A tryptophan set in a β-strand, among tyrosine, phenylalanine and scattered charged side chains, marked the site addressed by a 91-residue minibinder. The target was N-acetylglutamate synthase from an unclassified Kitasatospora, possibly a single domain of it. All structures and effects described here were computed, and none was confirmed by experiment.

Target sequence: MNPRHLDYDGRRFHAPDGDRRTVAVYHQQDDLVWGEITGGAIRRGWTAGTRQPDGTLAMGYTFVLTTGEVVCGHTRNTPSLTPDGRIRLQETWHRYGPHPTTGTSTIEEITP

Starting binder: SKLDKLLAAAKAYKKSEKEYEKILKEIVNDPAFEGDEFKALRDVAEAYLSEKGGTLNAPITKEDVLRALYRAASKLTGGKYSKLTAEELSQ

Modelled complex:
């Protein structure tokens, strides 16, 4: 499958090496990609952005934590496929705020 | 005491990230902190300690956990440790 043409609609993701209670449900229409996130430290979360011509996702996110804090940022997600055909996204993320931070991580499609 | 552990974590925040994480792990594993009043603290501490979760861990920072520590301490003491104090200490 060509990562540049992946269809994210209806796919669910978790962080295999993170808090697996947190789940994102992605949706897609044309190059528009968005999602809802819940679980773990996230009371409610949303992400939205676009699939780029090279197949990367350029996404903004807003989370309300269980503490009531609001976290905003952006991520560039580079897709690949696991051996069993699930989507893996390598994230380079940036959190906005008075103490901005950056990092990298991986999220992966949940096996049904 | 529960308060002593919360304040020990807050003190460690400025001294050593290794010690901070050690005390946070003790808190999330301690039955004394299993109550609903500590759930928000446990959730953000667990996410912070998991650090590999990326956006799905809401890029939780050590400062987010510090604020949760002071909110928990405030609840235990009837307001002595306000969120403004946590903000001052995070700077």
């Amino acid at each position: 499958m060509n990562p540049r043409h992946l269809d994210y609609d209806g796919r669910r993701f978790h962080a295999p090496d993170g808090d697996r209670r947190t789940v994102a449900v992605y949706h897609q229409q044309d190059d528009l990609v968005w999602g809802e996130i819940t679980g773990g430290a996230i009371r409610r979360g949303w992400t939205a952005g676009t699939r780029q011509p090279d197949g990367t996702l350029a996404m903004g996110y807003t989370f309300v934590l269980t503490t009531g804090e609001v976290v905003c940022g952006h991520t560039r997600n580079t897709p690949s496929l696991t051996p069993d055909g699930r989507i893996r996204l390598q994230e380079t993320w940036h959190r906005y705020g008075p103490h901005p931070t950056t990092g990298t991580s991986t999220i992966e499609e949940i096996t049904p | 005491s529960k308060l002593d552990k919360l304040l020990a974590a807050a003190k460690a925040y400025k001294k050593s990230e290794k010690e901070y994480e050690k005390i946070l792990k003790e808190i999330v594993n301690d039955p004394a902190f299993e109550g609903d009043e500590f759930k928000a603290l446990r959730d953000v501490a667990e996410a912070y300690l998991s650090e590999k979760g990326g956006t799905l861990n809401a890029p939780i920072t050590k400062e987010d956990v510090l604020r949760a520590l002071y909110r928990a301490a405030s609840k235990l003491t009837g307001g002595k440790y306000s969120k403004l104090t946590a903000e001052e200490l995070s700077q």

The binder met the target through helix 3, helix 4 and the loop between them. Each step made replacements in the binder and was compared with the parent sequence, the best design up to that point.

The first step made G53T and G54L in that loop, where the glycines had only grazed the target, Gly53 near Ala15, Gly18 and Ser105, and Gly54 near Glu91, Trp93 and Ser105. Predicted binding was weaker. The variant could not be placed reliably, perhaps because the loop needed glycine's small size or backbone freedom.

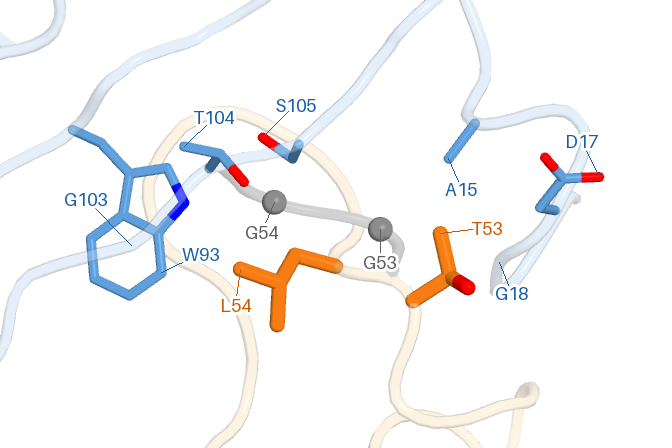
G53T and G54L near target Ala15, Gly18, Trp93 and Ser105, with old side chains gray, new ones orange and target residues blue. The close-ups each come from a single predicted structure, whose polar contacts are dashed; the description keeps to bonds found in a majority of the models.

E46K reversed a charge on helix 3, where the glutamate had formed a salt bridge with target Arg21 while lying close to target Asp19. The replacement was predicted to be beneficial and entered the parent sequence. Relief of repulsion from Asp19 may have helped, but Lys46 now sat near the positive Arg21, so the contacts did not fully explain the gain.

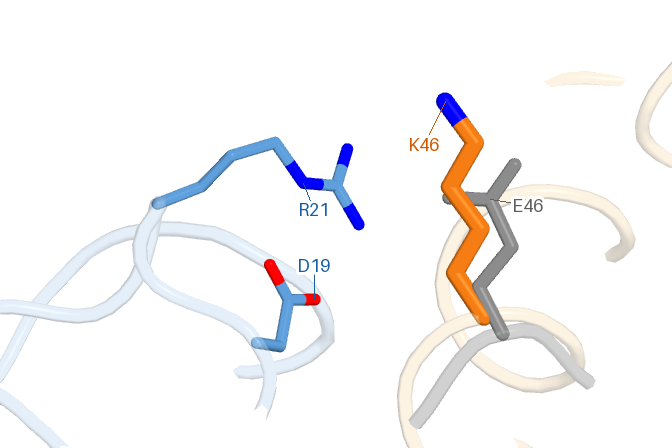
E46K with target Asp19 and Arg21.

Next came A40Q, S50W and L56F. Ala40 had rested on target Thr67, Ser50 on Gly18, and Leu56 among His14, Thr22 and Ile107. By the model, this variant was less likely to bind. Its position on the target was uncertain, and any of the enlarged side chains could have crowded the interface.

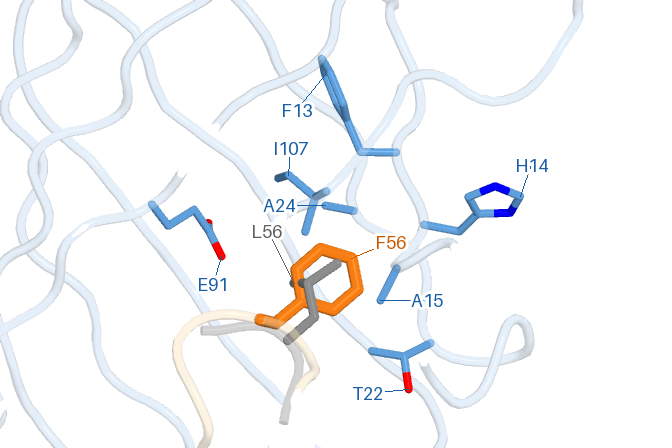
L56F with target Phe13, His14, Thr22 and Ile107.

K18E and P59G followed. Lys18, on helix 2, had no lasting target contact, whereas Pro59 lay against target Trp93 and hydrogen-bonded through its backbone to Arg95. The pair was predicted to stabilize the complex and was carried forward. Gly59 gave up the packing but kept the backbone bond, and new hydrogen bonds joined binder Asn57 to the backbone of target Asp19 and binder Arg67 to target His99. A more flexible loop may have settled better, although the distant charge reversal could also have contributed.

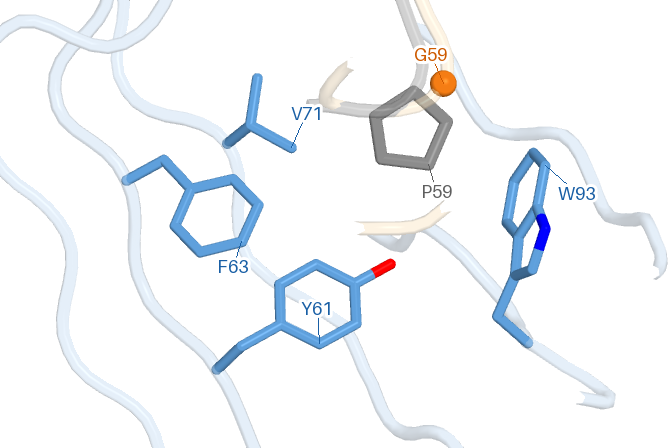
P59G with target Tyr61, Phe63, Val71 and Trp93.

Another step combined S50G, L56N and R67Q. Ser50 had touched target Gly18, Leu56 had nestled among His14, Thr22, Ile37 and Ile107, and Arg67 had engaged Glu69 and His99. Predicted binding was much weaker. The binder shifted, Asn56 retained only Ile107, and Gln67 leaned on Glu69 without a salt bridge. Lost hydrophobic packing and lost charge pairing were both plausible causes.

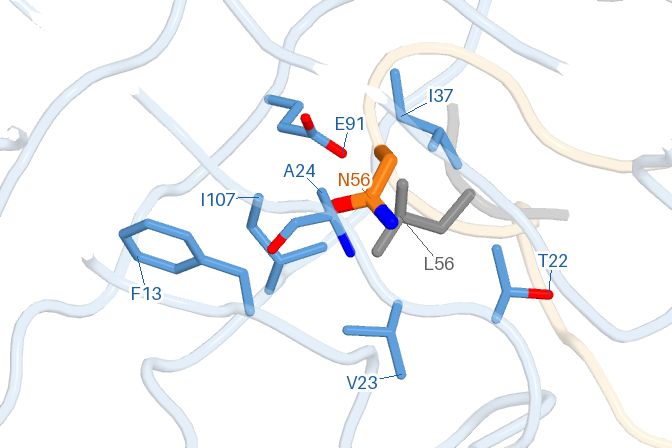
L56N with target Phe13, Thr22, Ile37 and Ile107.

K39Y, G53Y and R71K were tried together. Lys39 and Gly53 had brushed target Thr66 and Ser105, respectively, and Arg71 had paired with target Glu69. The set was predicted to destabilize the complex greatly. Neither tyrosine found much to touch, Lys71 traded the salt bridge for a hydrogen bond to the backbone of target Thr67, and binder Thr55 lost its backbone bond to target Glu91. Bulk at position 53 may have distorted the loop.

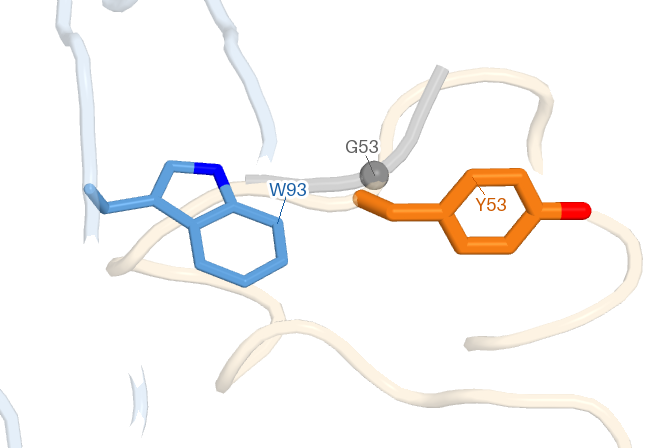
G53Y with target Trp93.

Y48F removed a hydroxyl from a helix 3 residue with no persistent target contact. It was predicted to be neutral, and the parent sequence stayed as it was. The phenylalanine likewise made no steady contact.

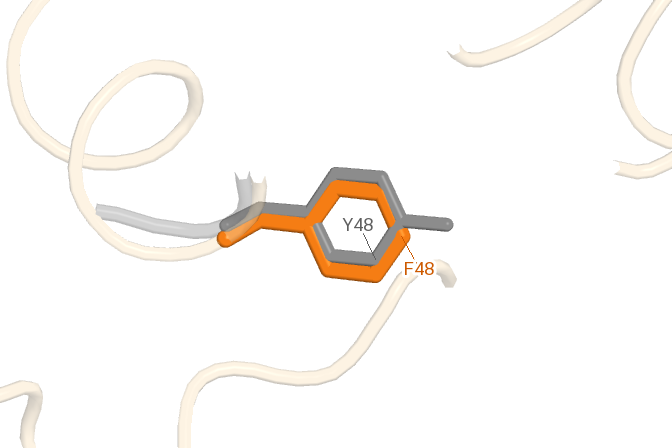
Y48F, with no target residue near enough to be drawn.

T55M and L56H altered the middle of the loop. Thr55 had packed against target Tyr61, Thr75 and Trp93 and hydrogen-bonded to Glu91, while Leu56 occupied its site by Ile37 and Ile107. Together they were predicted to weaken binding. The binder moved, Met55 lay on target Ile42 and Phe63 instead, and His56 lost Ile37. Methionine has no hydroxyl to offer Glu91 and histidine is more polar than leucine, so either could have been responsible.

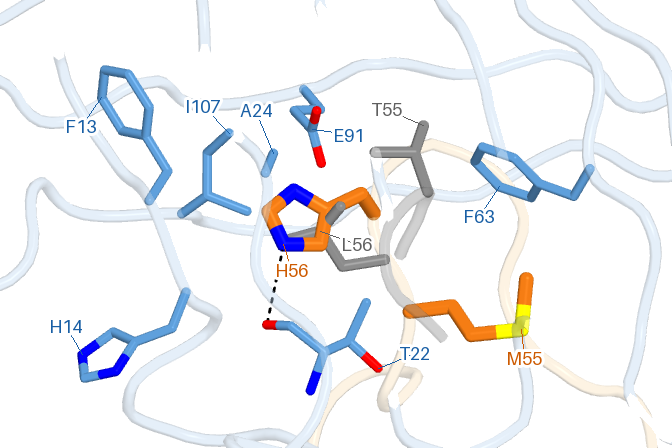
T55M and L56H with target His14, Thr22, Phe63, Glu91 and Ile107.

K39R and G53A changed residues that had made only glancing contact with target Thr66 and Ser105. The model rated the variant less likely to bind. Arg39 had no steady partner, and Ala53 just reached target Thr104. These small changes explained little, although position 53 may have needed a backbone shape that glycine adopts most easily.

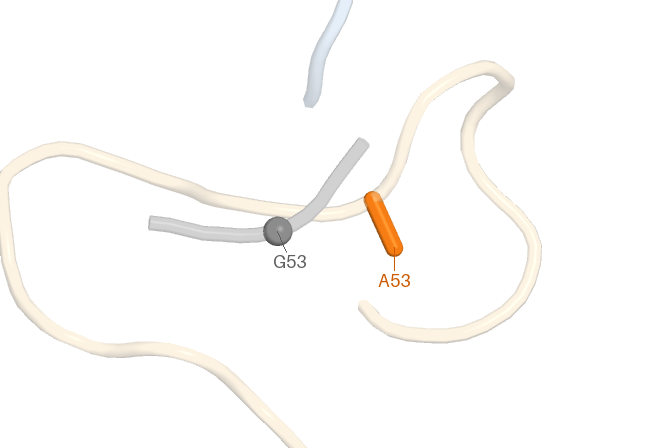
G53A, with no target residue in drawing range.

The next step made E21A, D43E and R71K. Glu21 lay away from the interface, Asp43 had formed a salt bridge with target Arg21 and touched Gly40, Ala41 and Thr66, and Arg71 had paired with Glu69. Predicted binding was stronger, and this variant became the parent sequence. Glu43 kept the salt bridge and packing, and binder Ala40 gained contact with target Thr66. However, Glu43 lost a hydrogen bond to Thr66 and approached the negative Asp19, while Lys71 lost Glu69, so the contacts offered no clear reason for the gain.

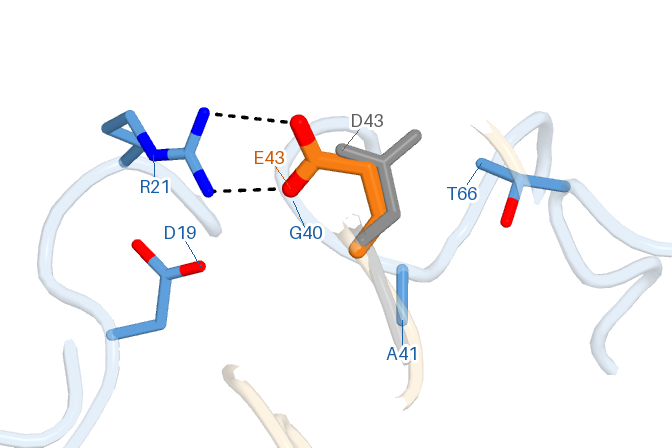
D43E with target Asp19, Arg21, Gly40, Ala41 and Thr66.

Y48F was then tried in this new background, where Tyr48 still had no steady target contact. This time it was predicted to be deleterious. Phe48 made none either, but binder Arg67 lost its hold on target His99, suggesting an indirect effect that depended on the surrounding sequence.

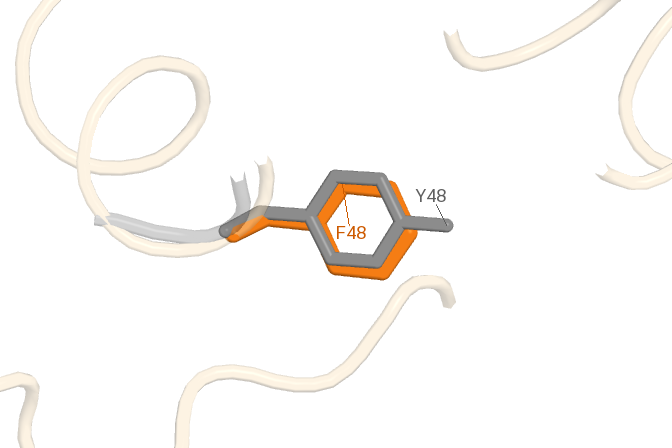
Y48F, with no target residue close enough to show.

A40N and K71N placed asparagines where Ala40 had packed against target Thr66 and Thr67 and Lys71 had skimmed Thr67. The variant was far less likely to bind, by the model. No dependable arrangement of the complex emerged. A larger, polar residue may have fitted poorly at position 40, and asparagine, a weak helix former, could have unsettled either helix.

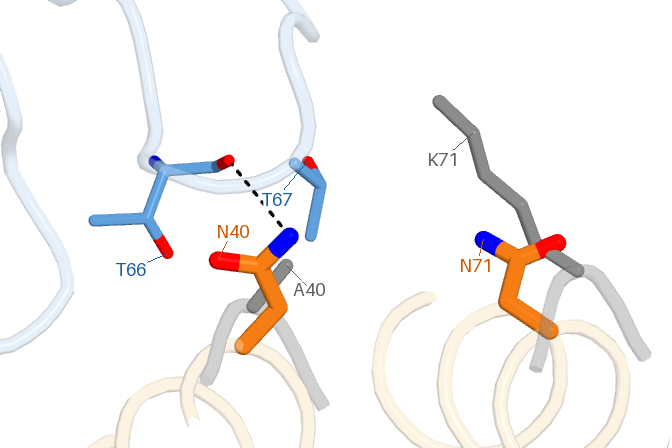
A40N and K71N with target Thr66 and Thr67.

E17P replaced a helix 2 glutamate that had no regular contact with the target. It was predicted to weaken binding sharply. The proline also stayed off the interface, though binder Arg67 stopped packing against target His99. Proline interrupts helical hydrogen bonding, so the likely cause was a disturbed binder fold.

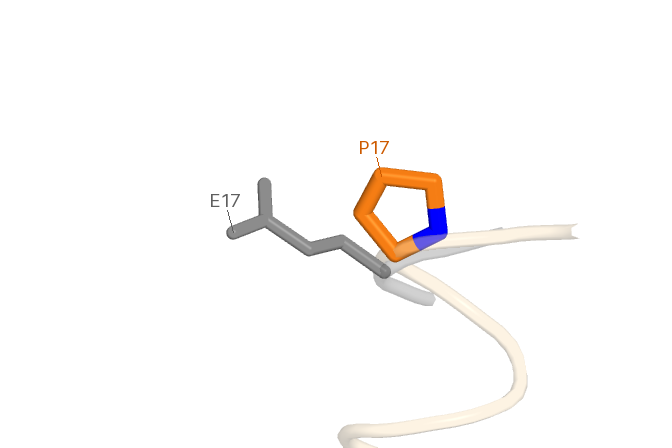
E17P, with no target residue nearby to draw.

I23T, E43D and T85S came next. Of the old residues, only Glu43 had engaged the target, at Arg21, Gly40, Ala41 and Thr66. Predicted binding was essentially unchanged, and the parent sequence was retained. Asp43 kept those contacts and regained the hydrogen bond to Thr66, suggesting that either acid could serve here.

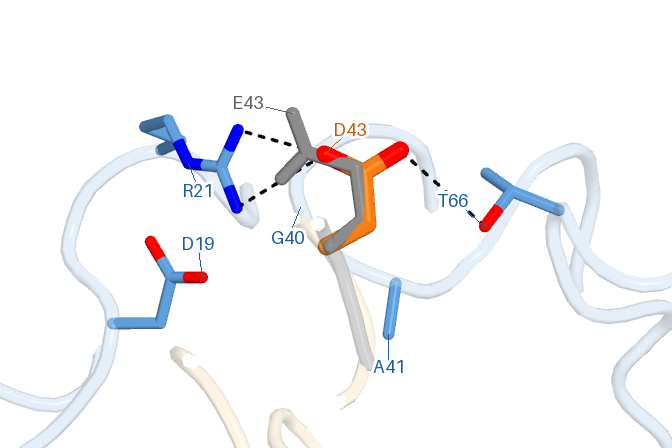
E43D with target Asp19, Arg21, Gly40, Ala41 and Thr66.

D64A and R67A removed charges from helix 4. Asp64 had formed a salt bridge with target Arg95, and Arg67 had formed one with target Glu69 and hydrogen-bonded to His99. The pair was predicted to be strongly deleterious. The model found no convincing placement, probably because these complementary charges had helped to position the helix, although their separate roles remained unresolved.

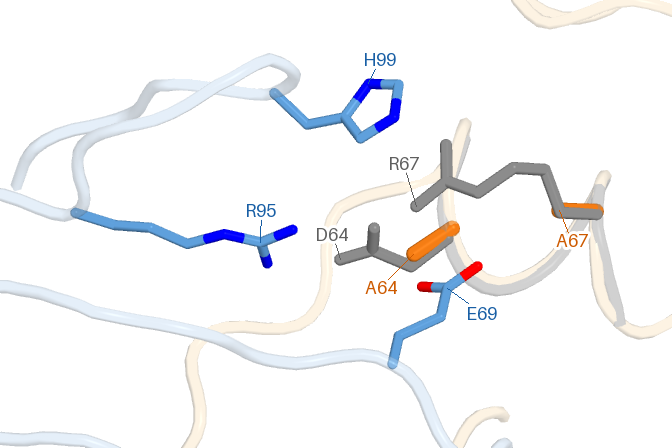
D64A and R67A, laid onto the earlier design's pose, with target Glu69, Arg95 and His99.

E43D was also paired with G53K. Glu43 had its salt bridge to target Arg21, and Gly53 had lightly touched Ala15, Gly18 and Ser105. This combination was predicted to destabilize the complex severely. Asp43 still held Arg21, but the binder shifted, and its Thr55 lost target Tyr61, Thr75 and the backbone bond to Glu91. Since Asp43 had been tolerated earlier, Lys53 was the likelier cause.

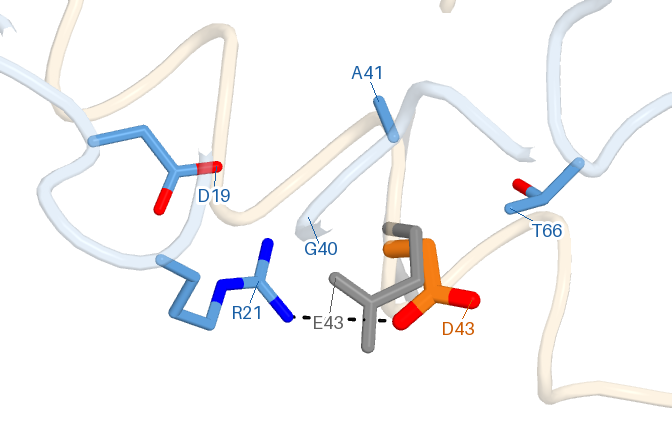
E43D with target Asp19, Arg21, Gly40, Ala41 and Thr66.

E43L, K46E and A68R changed Glu43, the partner of target Arg21, along with Lys46 near the same arginine and Ala68 at the edge of target Thr67. Predicted binding was far weaker. No trustworthy complex was obtained. Leucine cannot form the salt bridge and K46E undid an earlier gain, but a bulky Arg68 could also have interfered.

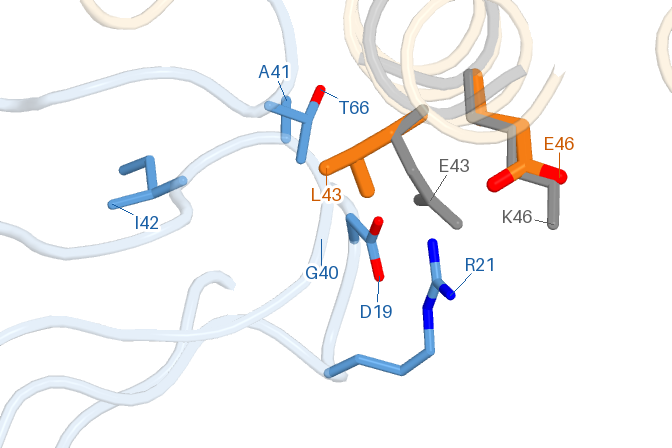
E43L and K46E, laid onto the earlier design's pose, with target Asp19, Arg21, Ile42 and Thr66.

The best design carried K18E, E21A, D43E, E46K, P59G and R71K. Its interface was modelled with confidence, and its predicted binding was much stronger than that of the starting binder.

Final binder: SKLDKLLAAAKAYKKSEEEYAKILKEIVNDPAFEGDEFKALREVAKAYLSEKGGTLNAGITKEDVLRALYKAASKLTGGKYSKLTAEELSQ

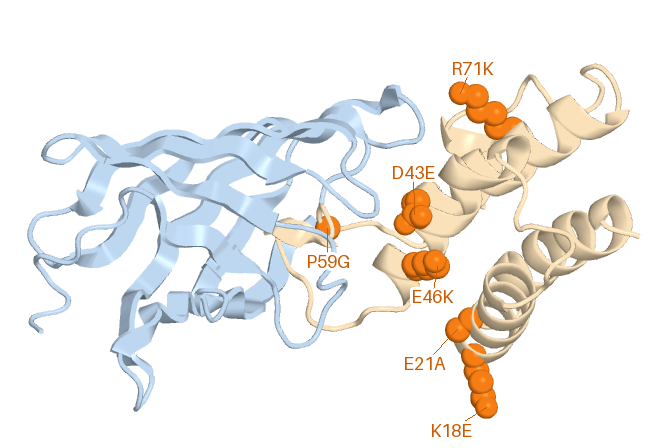
The whole final complex, with the target pale blue, the binder pale orange and side chains differing from the start as orange spheres.

Overall, the predictions favored a binder loop with a small hydroxyl-bearing residue at 55, bonded to target Glu91 beside Tyr61 and Trp93, and an aliphatic leucine at 56 against target Ile37 and Ile107. The preferred designs kept glycine at 53 and 54 and accepted it at 59. On helix 3 they had a small Ala40 against target Thr66 and Thr67, an acid at 43 for target Arg21, and lysine rather than glutamate at 46. On helix 4 they kept Asp64 for target Arg95 and Arg67 for target Glu69 and His99, while the salt bridge from position 71 was dispensable. The predictions argued against any side chain at 53, polar or aromatic residues at 56, loss of the charges at 43, 64 and 67, and proline within helix 2. Most of these preferences were inferred from combined replacements, so they were less certain for any single position.